Nanobody design against a GntR-family transcriptional regulator

A methionine, its flexible sulfur-bearing side chain projecting from a helix, marked the site studied on this target, a GntR-family transcriptional regulator from Bacillota. All structures and effects on binding were computed, and none was measured.

Target sequence: MEILISYQSKDPIYIQIVSQIKKLVLDGKLKHGDSIPAMRSLAKDLNVSVITVQKAYEILRDEGFLNTVVGKGTFVEMPEMHDLKINQKANLITKIDETIKFAYINGFNSDEFLDLVNLQVKLFDDMRKEK

Starting nanobody: EVQLVESGGGLVQPGGSLRLSCAASGFTFSDYDMAWFRQAPGKEREFVAESIGGDSINYGASVVGRFTMSRDDSKNTVYLQMNSLRAEDTAVYYCAAAKVIADDTLELYWGQGTLVTVSS

The predicted pose of the binder on its target:
């Protein structure tokens, strides 16, 4: 499992860990039931405190991406993709609202905004096919 | 009994400095990662700095370059030197100590906190 920490990022280190593990799970590189490193091992590999890793794992457990079995370890949890989408839909809508407000305040109309969204989605999808 | 006792908080003007201390007892100091967190009124606890075994120290982006964390093994104490203080640094500052004891089980202890107020 490869996680890259940036000390120049505005995001706290535990958020960087959360975001990267979520991406690995959603991209299918970490699968349901896969073991993830123990907190001590990840903290050592990333040169961060166990407190930082615990905070990241706690967030991931609360969001349904990890499950911890006492005495056995922490595992990827993704029982239903449909449920994950439902739980994240409200967050996505909020981010879209913020982006729309930014566009309109800066003088983009809805047609210009939608054209940009379509272009960016296409660019992102093309990048995913090239891997 | 594990105890973490913060001290050194107080009122300071913008641009000023304070040095916080956290005296630890009741555990083998070298076995624990040590950290500073802070909580401003109405906000969640925010990471400030951490001391990882082997002398590595990480800082939160909002304090890097202004705050310096250190430790004194002979006194079982960690310090937070806070320079160039700003109003947004006003918070209760908490010391934390943590050790993984088994299978992703964490011993985590918090101090009672010390108040830092940065005001004109």
């Amino acid at each position: 499992m490869e996680i890259l920490i940036s000390y120049q990022s505005k995001d706290p280190i535990y958020i960087q860990i959360v975001s990267q593990i979520k991406k690995l799970v959603l991209d299918g590189k970490l699968k349901h039931g896969d073991s993830i490193p123990a907190m001590r091992s990840l903290a050592k590999d990333l040169n961060v405190s166990v407190i930082t890793v615990q905070k990241a794992y706690e967030i991931l457990r609360d969001e349904g991406f990890l499950n911890t079995v006492v005495g056995k370890g922490t595992f990827v949890e993704m029982p239903e993709m449909h449920d994950l989408k439902i739980n994240q839909k409200a967050n996505l809508i909020t981010k879209i609202d913020e982006t729309i407000k930014f566009a309109y305040i800066n003088g983009f109309n809805s047609d210009e905004f939608l054209d940009l969204v379509n272009l960016q989605v296409k660019l992102f999808d093309d990048m995913r096919k090239e891997k | 009994e594990v105890q973490l006792v913060e001290s050194g908080g107080g009122l300071v003007q913008p641009g000023g400095s304070l040095r916080l201390s956290c005296a630890a007892s009741g555990f083998t100091f070298s076995d624990y990662d040590m950290a500073w967190f802070r909580q401003a009124p109405g906000k969640e606890r925010e990471f400030v700095a951490e001391s990882i075994g082997g002398d590595s120290i990480n800082y939160g982006a909002s304090v890097v370059g202004r705050f310096t964390m250190s430790r004194d093994d002979s006194k079982n104490t960690v310090y937070l030197q806070m320079n160039s203080l700003r109003a947004e640094d006003t918070a209760v500052y908490y010391c934390a100590a943590a050790k993984v004891i088994a299978d992703d089980t964490l011993e985590l202890y918090w101090g009672q906190g010390t108040l830092v107020t940065v005001s004109s």

Numbering ran sequentially along each chain, with no antibody scheme. Each mutant was made from, and compared with, the best design so far, called the parent sequence. Residues belong to the binder unless labelled as the target's.

1. D103→P changed a CDR3 aspartate that lay against target G71. The model indicated that it likely enhanced binding, and it was kept. The pose shifted: proline rested on target T68 and G73, while framework F37 and F47 gained contact with target S49. The ring may have stiffened the loop in a useful shape.

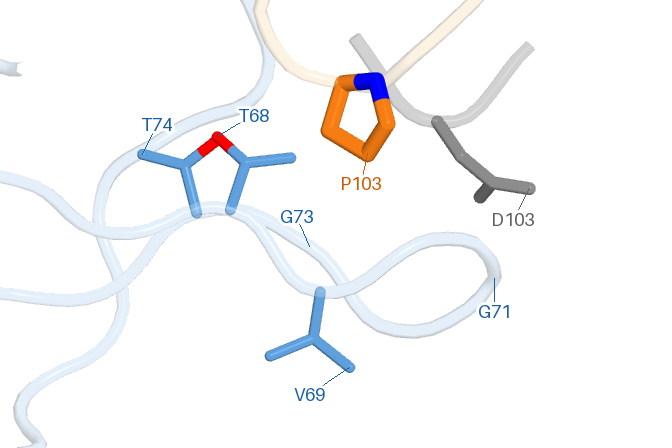
D103→P near target T68, G71 and G73, with old side chains gray, new ones orange and target residues blue throughout. Throughout, dashed lines are the polar contacts of just the one model drawn; only those that persist from model to model count as bonds in the text.

2. N58→I/A98→P replaced a CDR2 asparagine that only grazed target A43, K44, N47 and V48, and a CDR3 alanine touching target I51. This mutant was predicted to bind more tightly and became the parent sequence. I58 met target N47, and P98 covered target V50 as well as I51. Added nonpolar contact probably helped, though neither change was tested alone.

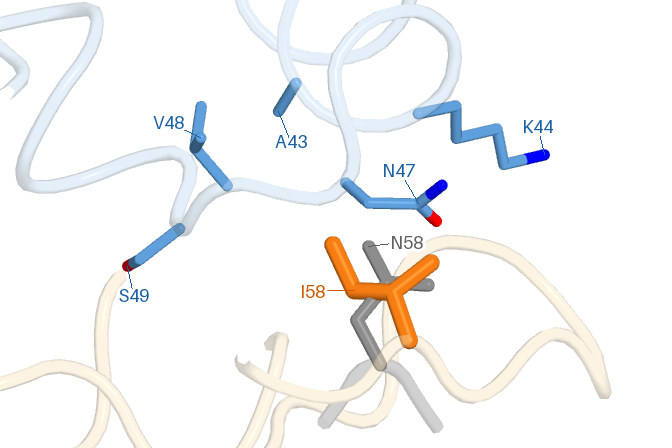
N58→I beside target K44, N47 and V48.

3. G53→N added a side chain in CDR2, where glycine had brushed target R40 and K44. Once it was introduced, predicted binding became much weaker. Asparagine hardly reached target R40, and F47, E50 and I52 lost packing on target V48, V50 and K44, respectively. The loop may have needed glycine's backbone freedom.

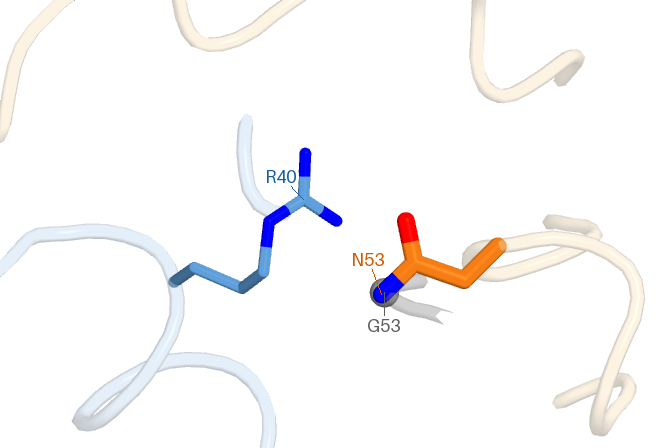
G53→N near target R40.

4. E50→L replaced a CDR2 glutamate that packed on target S49 and V50 and hydrogen-bonded to the serine and to the valine's backbone. According to the model, binding likely fell sharply. No reliable pose emerged, plausibly because leucine's side chain cannot accept hydrogen bonds.

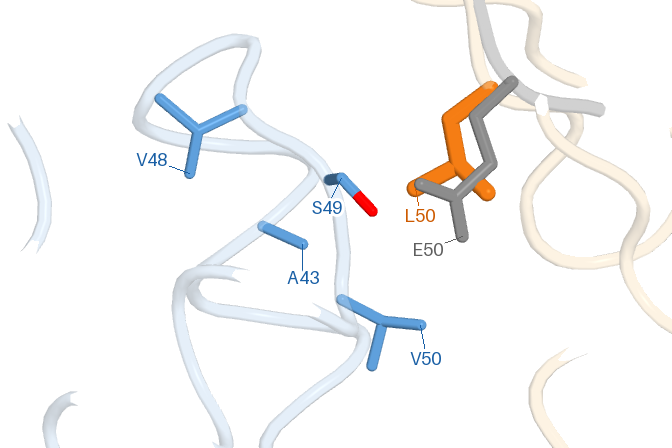
E50→L on the parent's pose, with target S49 and V50.

5. Y59→R/V100→K/L106→V altered a CDR2 tyrosine skimming target N47, a CDR3 valine on target M39, and a CDR3 leucine spanning target M39, V50, I51 and Q54. The mutant was expected to bind far more loosely, and could not be placed with confidence. A charge beside methionine or a shortened side chain at 106 could each have spoiled the nonpolar packing.

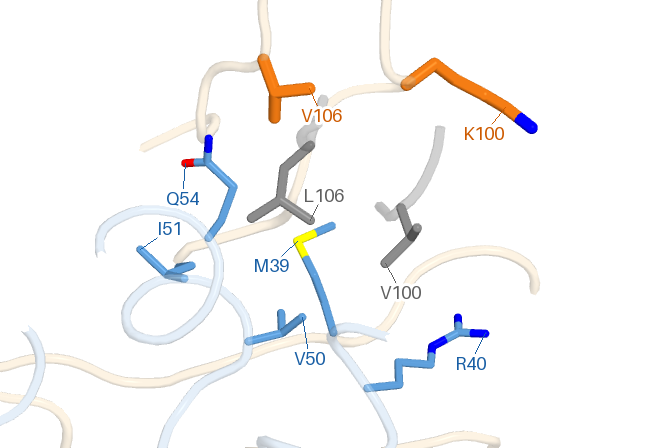
L106→V/V100→K on the parent's pose, with target M39, V50 and I51.

6. G53→E/A96→Y/V100→Q enlarged the glycine near target R40 and K44, an alanine just reaching target I51, and the valine on target M39. With these in place, computed binding weakened greatly and the pose was uncertain. Losing G53 had already been costly, but crowding by tyrosine or glutamine's polarity might have contributed.

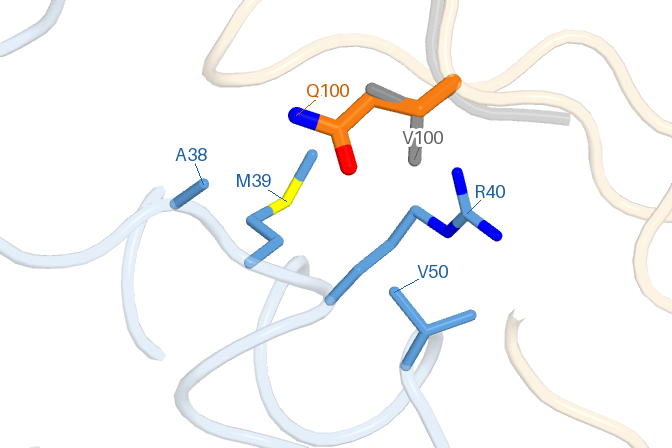
V100→Q near target M39, R40 and V50.

7. V100→A trimmed the valine that rested on target M39. The model suggested that this diminished binding. Alanine left that methionine and only grazed target R40, while P103 slid from target T68 toward A38 and M39. Position 100 apparently needed enough bulk to seat the loop.

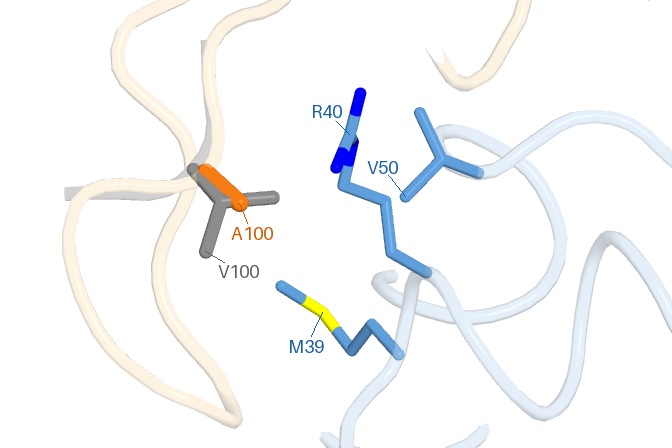
V100→A with target M39, R40 and V50.

8. E50→A/V100→F/A102→D changed the glutamate bonded to target S49 and V50, the valine on target M39, and a CDR3 alanine at that methionine's edge. Predicted binding was far looser than the parent's, with no dependable pose. Removing glutamate's hydrogen bonds was again a plausible cause, although the other changes could not be excluded.

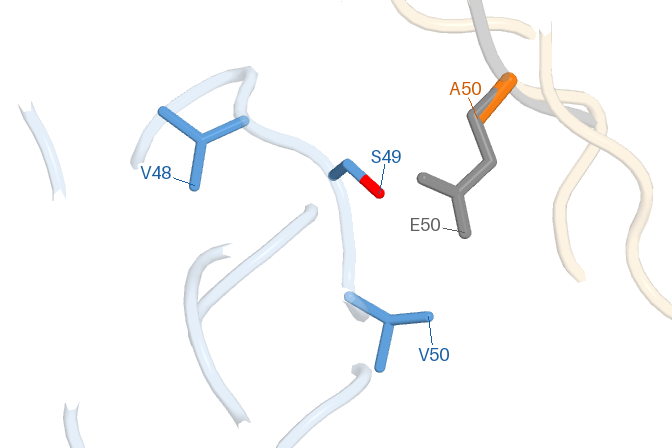
E50→A on the parent's pose, with target V48, S49 and V50.

9. D33→R/V100→I/D104→S changed a CDR1 aspartate salt-bridged to target R40, the valine on target M39, and a CDR3 aspartate. The last formed a salt bridge with target R61, hydrogen-bonded to target T68, and bonded through its backbone to target Q54. Together these made a much weaker binder in the model, without a credible pose. Both salt bridges were forfeited, and R33 may have repelled target R40.

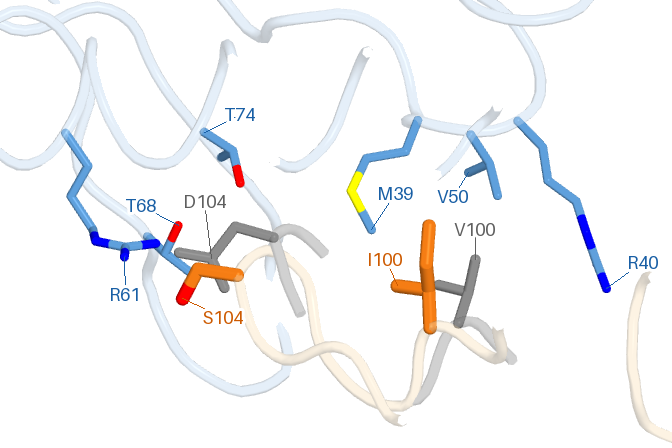
D104→S/V100→I on the parent's pose, with target M39, R61 and T68.

10. D33→L/V100→I/T105→A replaced the aspartate paired with target R40, the valine on target M39, and a CDR3 threonine lightly touching target M39 and Q54. By the model's account, binding likely improved, and all three were carried forward. L33 settled on target V50, I100 bridged target M39 and V50, and A105 stayed peripheral. Enclosing the target's valine seemed to outweigh the lost salt bridge. I100 was thus unlikely to have been the sole problem in mutant 9.

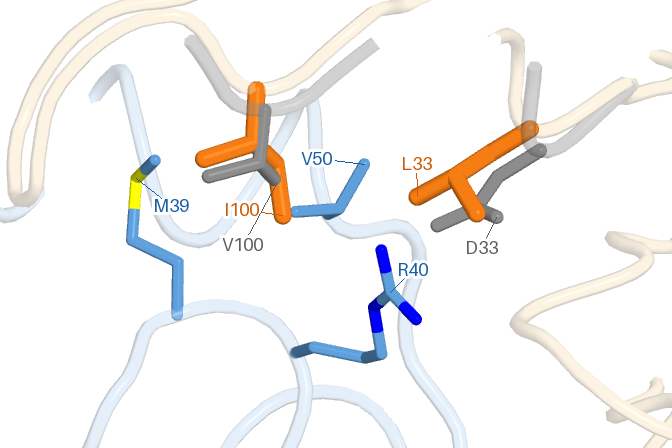
V100→I/D33→L around target M39, R40 and V50.

11. D104→W replaced the aspartate that engaged target Q54, R61 and T68. The mutant was computed to be far looser, and its placement was unreliable. A large neutral ring could not reproduce the salt bridge and may have fitted this polar patch poorly.

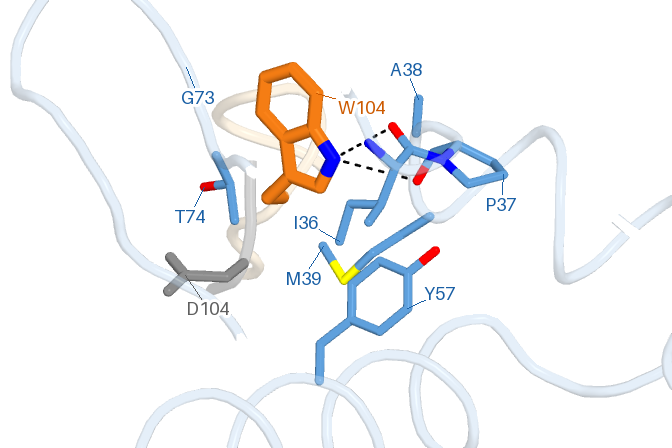
D104→W near target M39, Y57 and T74.

12. A102→P/P103→I/L108→V changed the alanine bordering target M39, the proline on target T68 and G73, and a CDR3 leucine on target I51. Once they were made, expected binding dropped steeply and no pose was convincing. Moving the proline may have reshaped the loop, and valine may have fallen short of target I51.

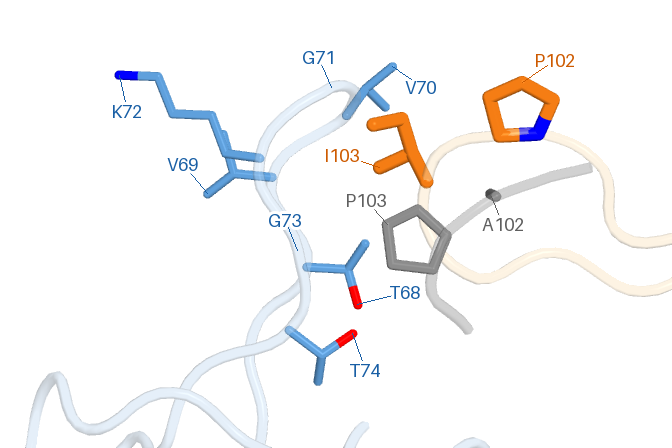
P103→I/A102→P on the parent's pose, with target T68 through T74.

13. L106→I swapped the leucine touching target M39, V50, I51 and Q54 for its isomer. The model indicated that binding likely weakened. Isoleucine kept target I51 and Q54 but lost M39 and V50. Since the size was unchanged, branching closer to the backbone probably spoiled the fit.

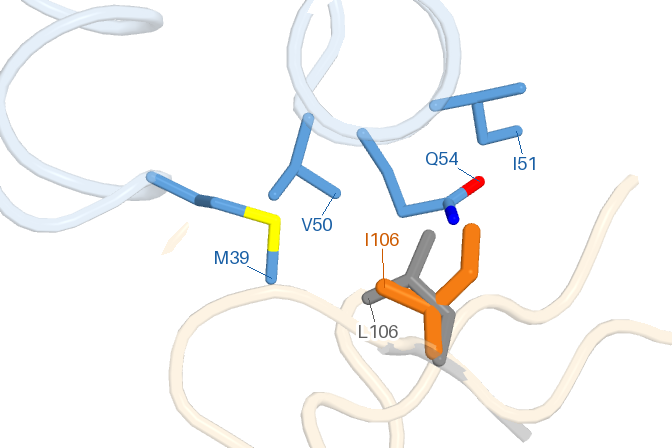
L106→I among target M39, V50, I51 and Q54.

14. I58→Q/P103→S/L106→N put polar residues in place of the isoleucine on target N47 and V48, the proline on target T68 and G73, and the leucine between the target's helices. This mutant was predicted to bind far more loosely, with no trustworthy pose. Nonpolar packing was probably lost in several places, so no single change could be blamed.

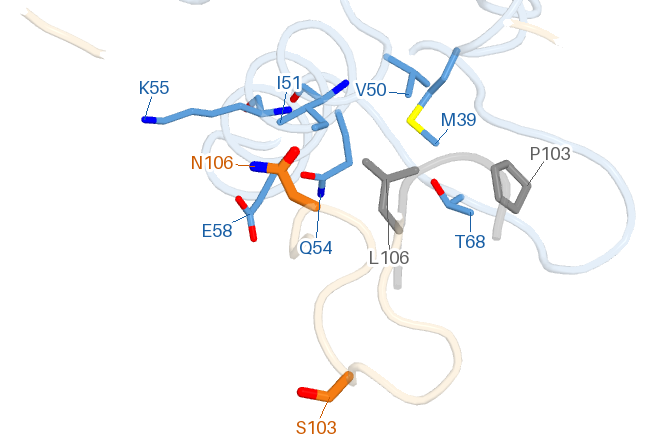
L106→N/P103→S on the parent's pose, with target M39, I51 and T68.

15. P103→H/D104→T/L106→T changed the proline on target T68 and G73, the aspartate paired with target R61, and the leucine on target M39, V50, I51 and Q54. With them, modelled binding became much weaker and the pose was unresolved. CDR3 had given up a rigid ring, a charge and a hydrophobic anchor, any of which might have mattered.

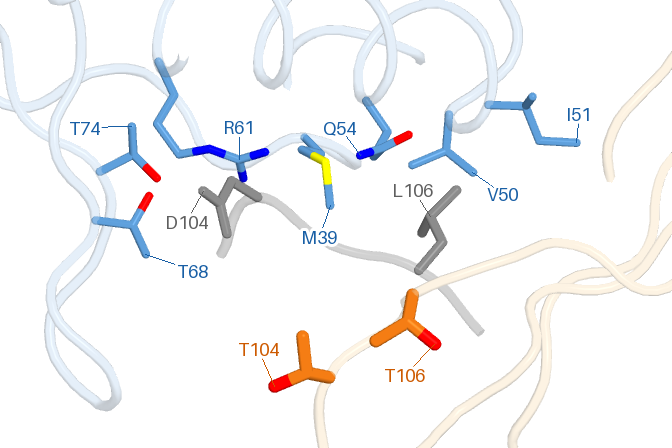
D104→T/L106→T on the parent's pose, with target M39, Q54 and R61.

16. I100→V removed one methyl group from the residue bridging target M39 and V50. From the model's output, it likely reduced binding greatly. Valine only brushed target R40 and V50, and both L33 and E50 lost their packing on target V50. This isolated the value of I100 in this parent, where it appeared to hold its neighbors in place too.

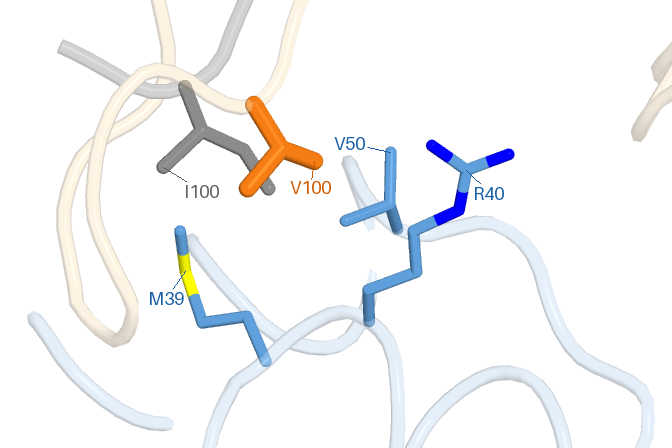
I100→V with target M39, R40 and V50.

17. L33→P/I58→F/I100→F placed rings where aliphatic side chains had touched target V50, target N47 and V48, and target M39 and V50, respectively. The mutant was expected to be far looser than the parent and lacked a reliable pose. Hydrophobicity alone seemed insufficient: phenylalanine may have been too bulky, or proline may have distorted CDR1.

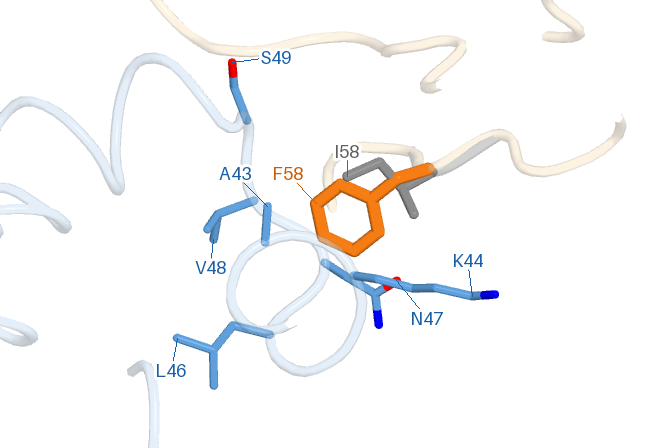
I58→F on the parent's pose, with target K44, N47 and V48.

18. I52→P/S56→D/I100→V changed a CDR2 isoleucine lying on target K44, a serine grazing the same lysine, and the isoleucine on target M39 and V50. Once these were introduced, predicted binding became much weaker. P52 scarcely met target R40, D56 found no lasting partner, and V100 moved onto target R40. I100→V alone had been very costly, so the CDR2 changes could not be judged.

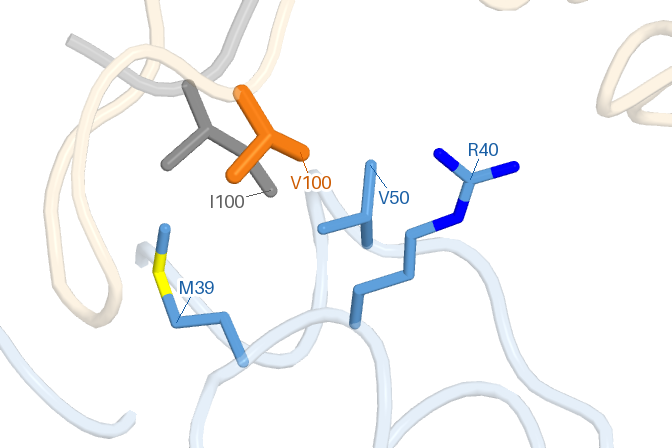
I100→V near target M39, R40 and V50.

The best design was mutant 10, carrying D33→L/N58→I/A98→P/V100→I/D103→P/T105→A. It was predicted to bind far better than the starting nanobody, with moderate confidence in its interface.

Final sequence: EVQLVESGGGLVQPGGSLRLSCAASGFTFSDYLMAWFRQAPGKEREFVAESIGGDSIIYGASVVGRFTMSRDDSKNTVYLQMNSLRAEDTAVYYCAAPKIIAPDALELYWGQGTLVTVSS

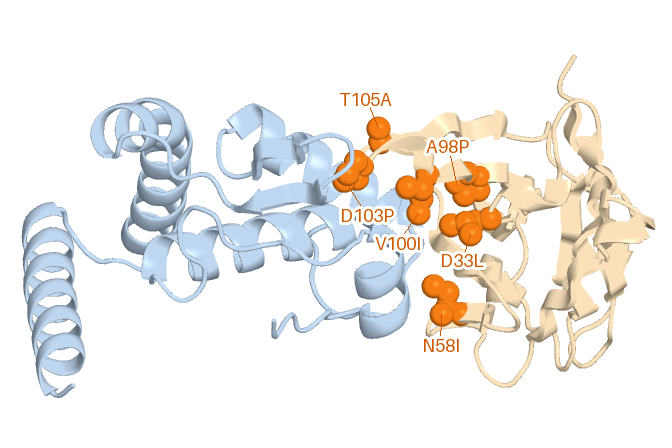
The final complex, with the target pale blue, the binder pale orange and side chains differing from the start as orange spheres.

The predictions favored a closely fitted nonpolar cover over target M39, V50 and I51. Isoleucine at 100 and leucine at 106 had the clearest support, joined in the model by L33, P98, L108 and framework F37 and W110. Toward the edges, F47 and I58 lay on target V48, and proline at 103 suited target T68 and G73. Two acidic side chains were favored at polar spots: E50 for target S49 and the V50 backbone, and D104 for target R61 and T68. The salt bridge to target R40 appeared dispensable. The predictions argued against nonpolar replacements for E50 or D104, asparagine in place of G53, a shorter side chain at 100 and altered branching at 106. Polar or aromatic residues in the nonpolar core also fared poorly, though they were tested only alongside other changes.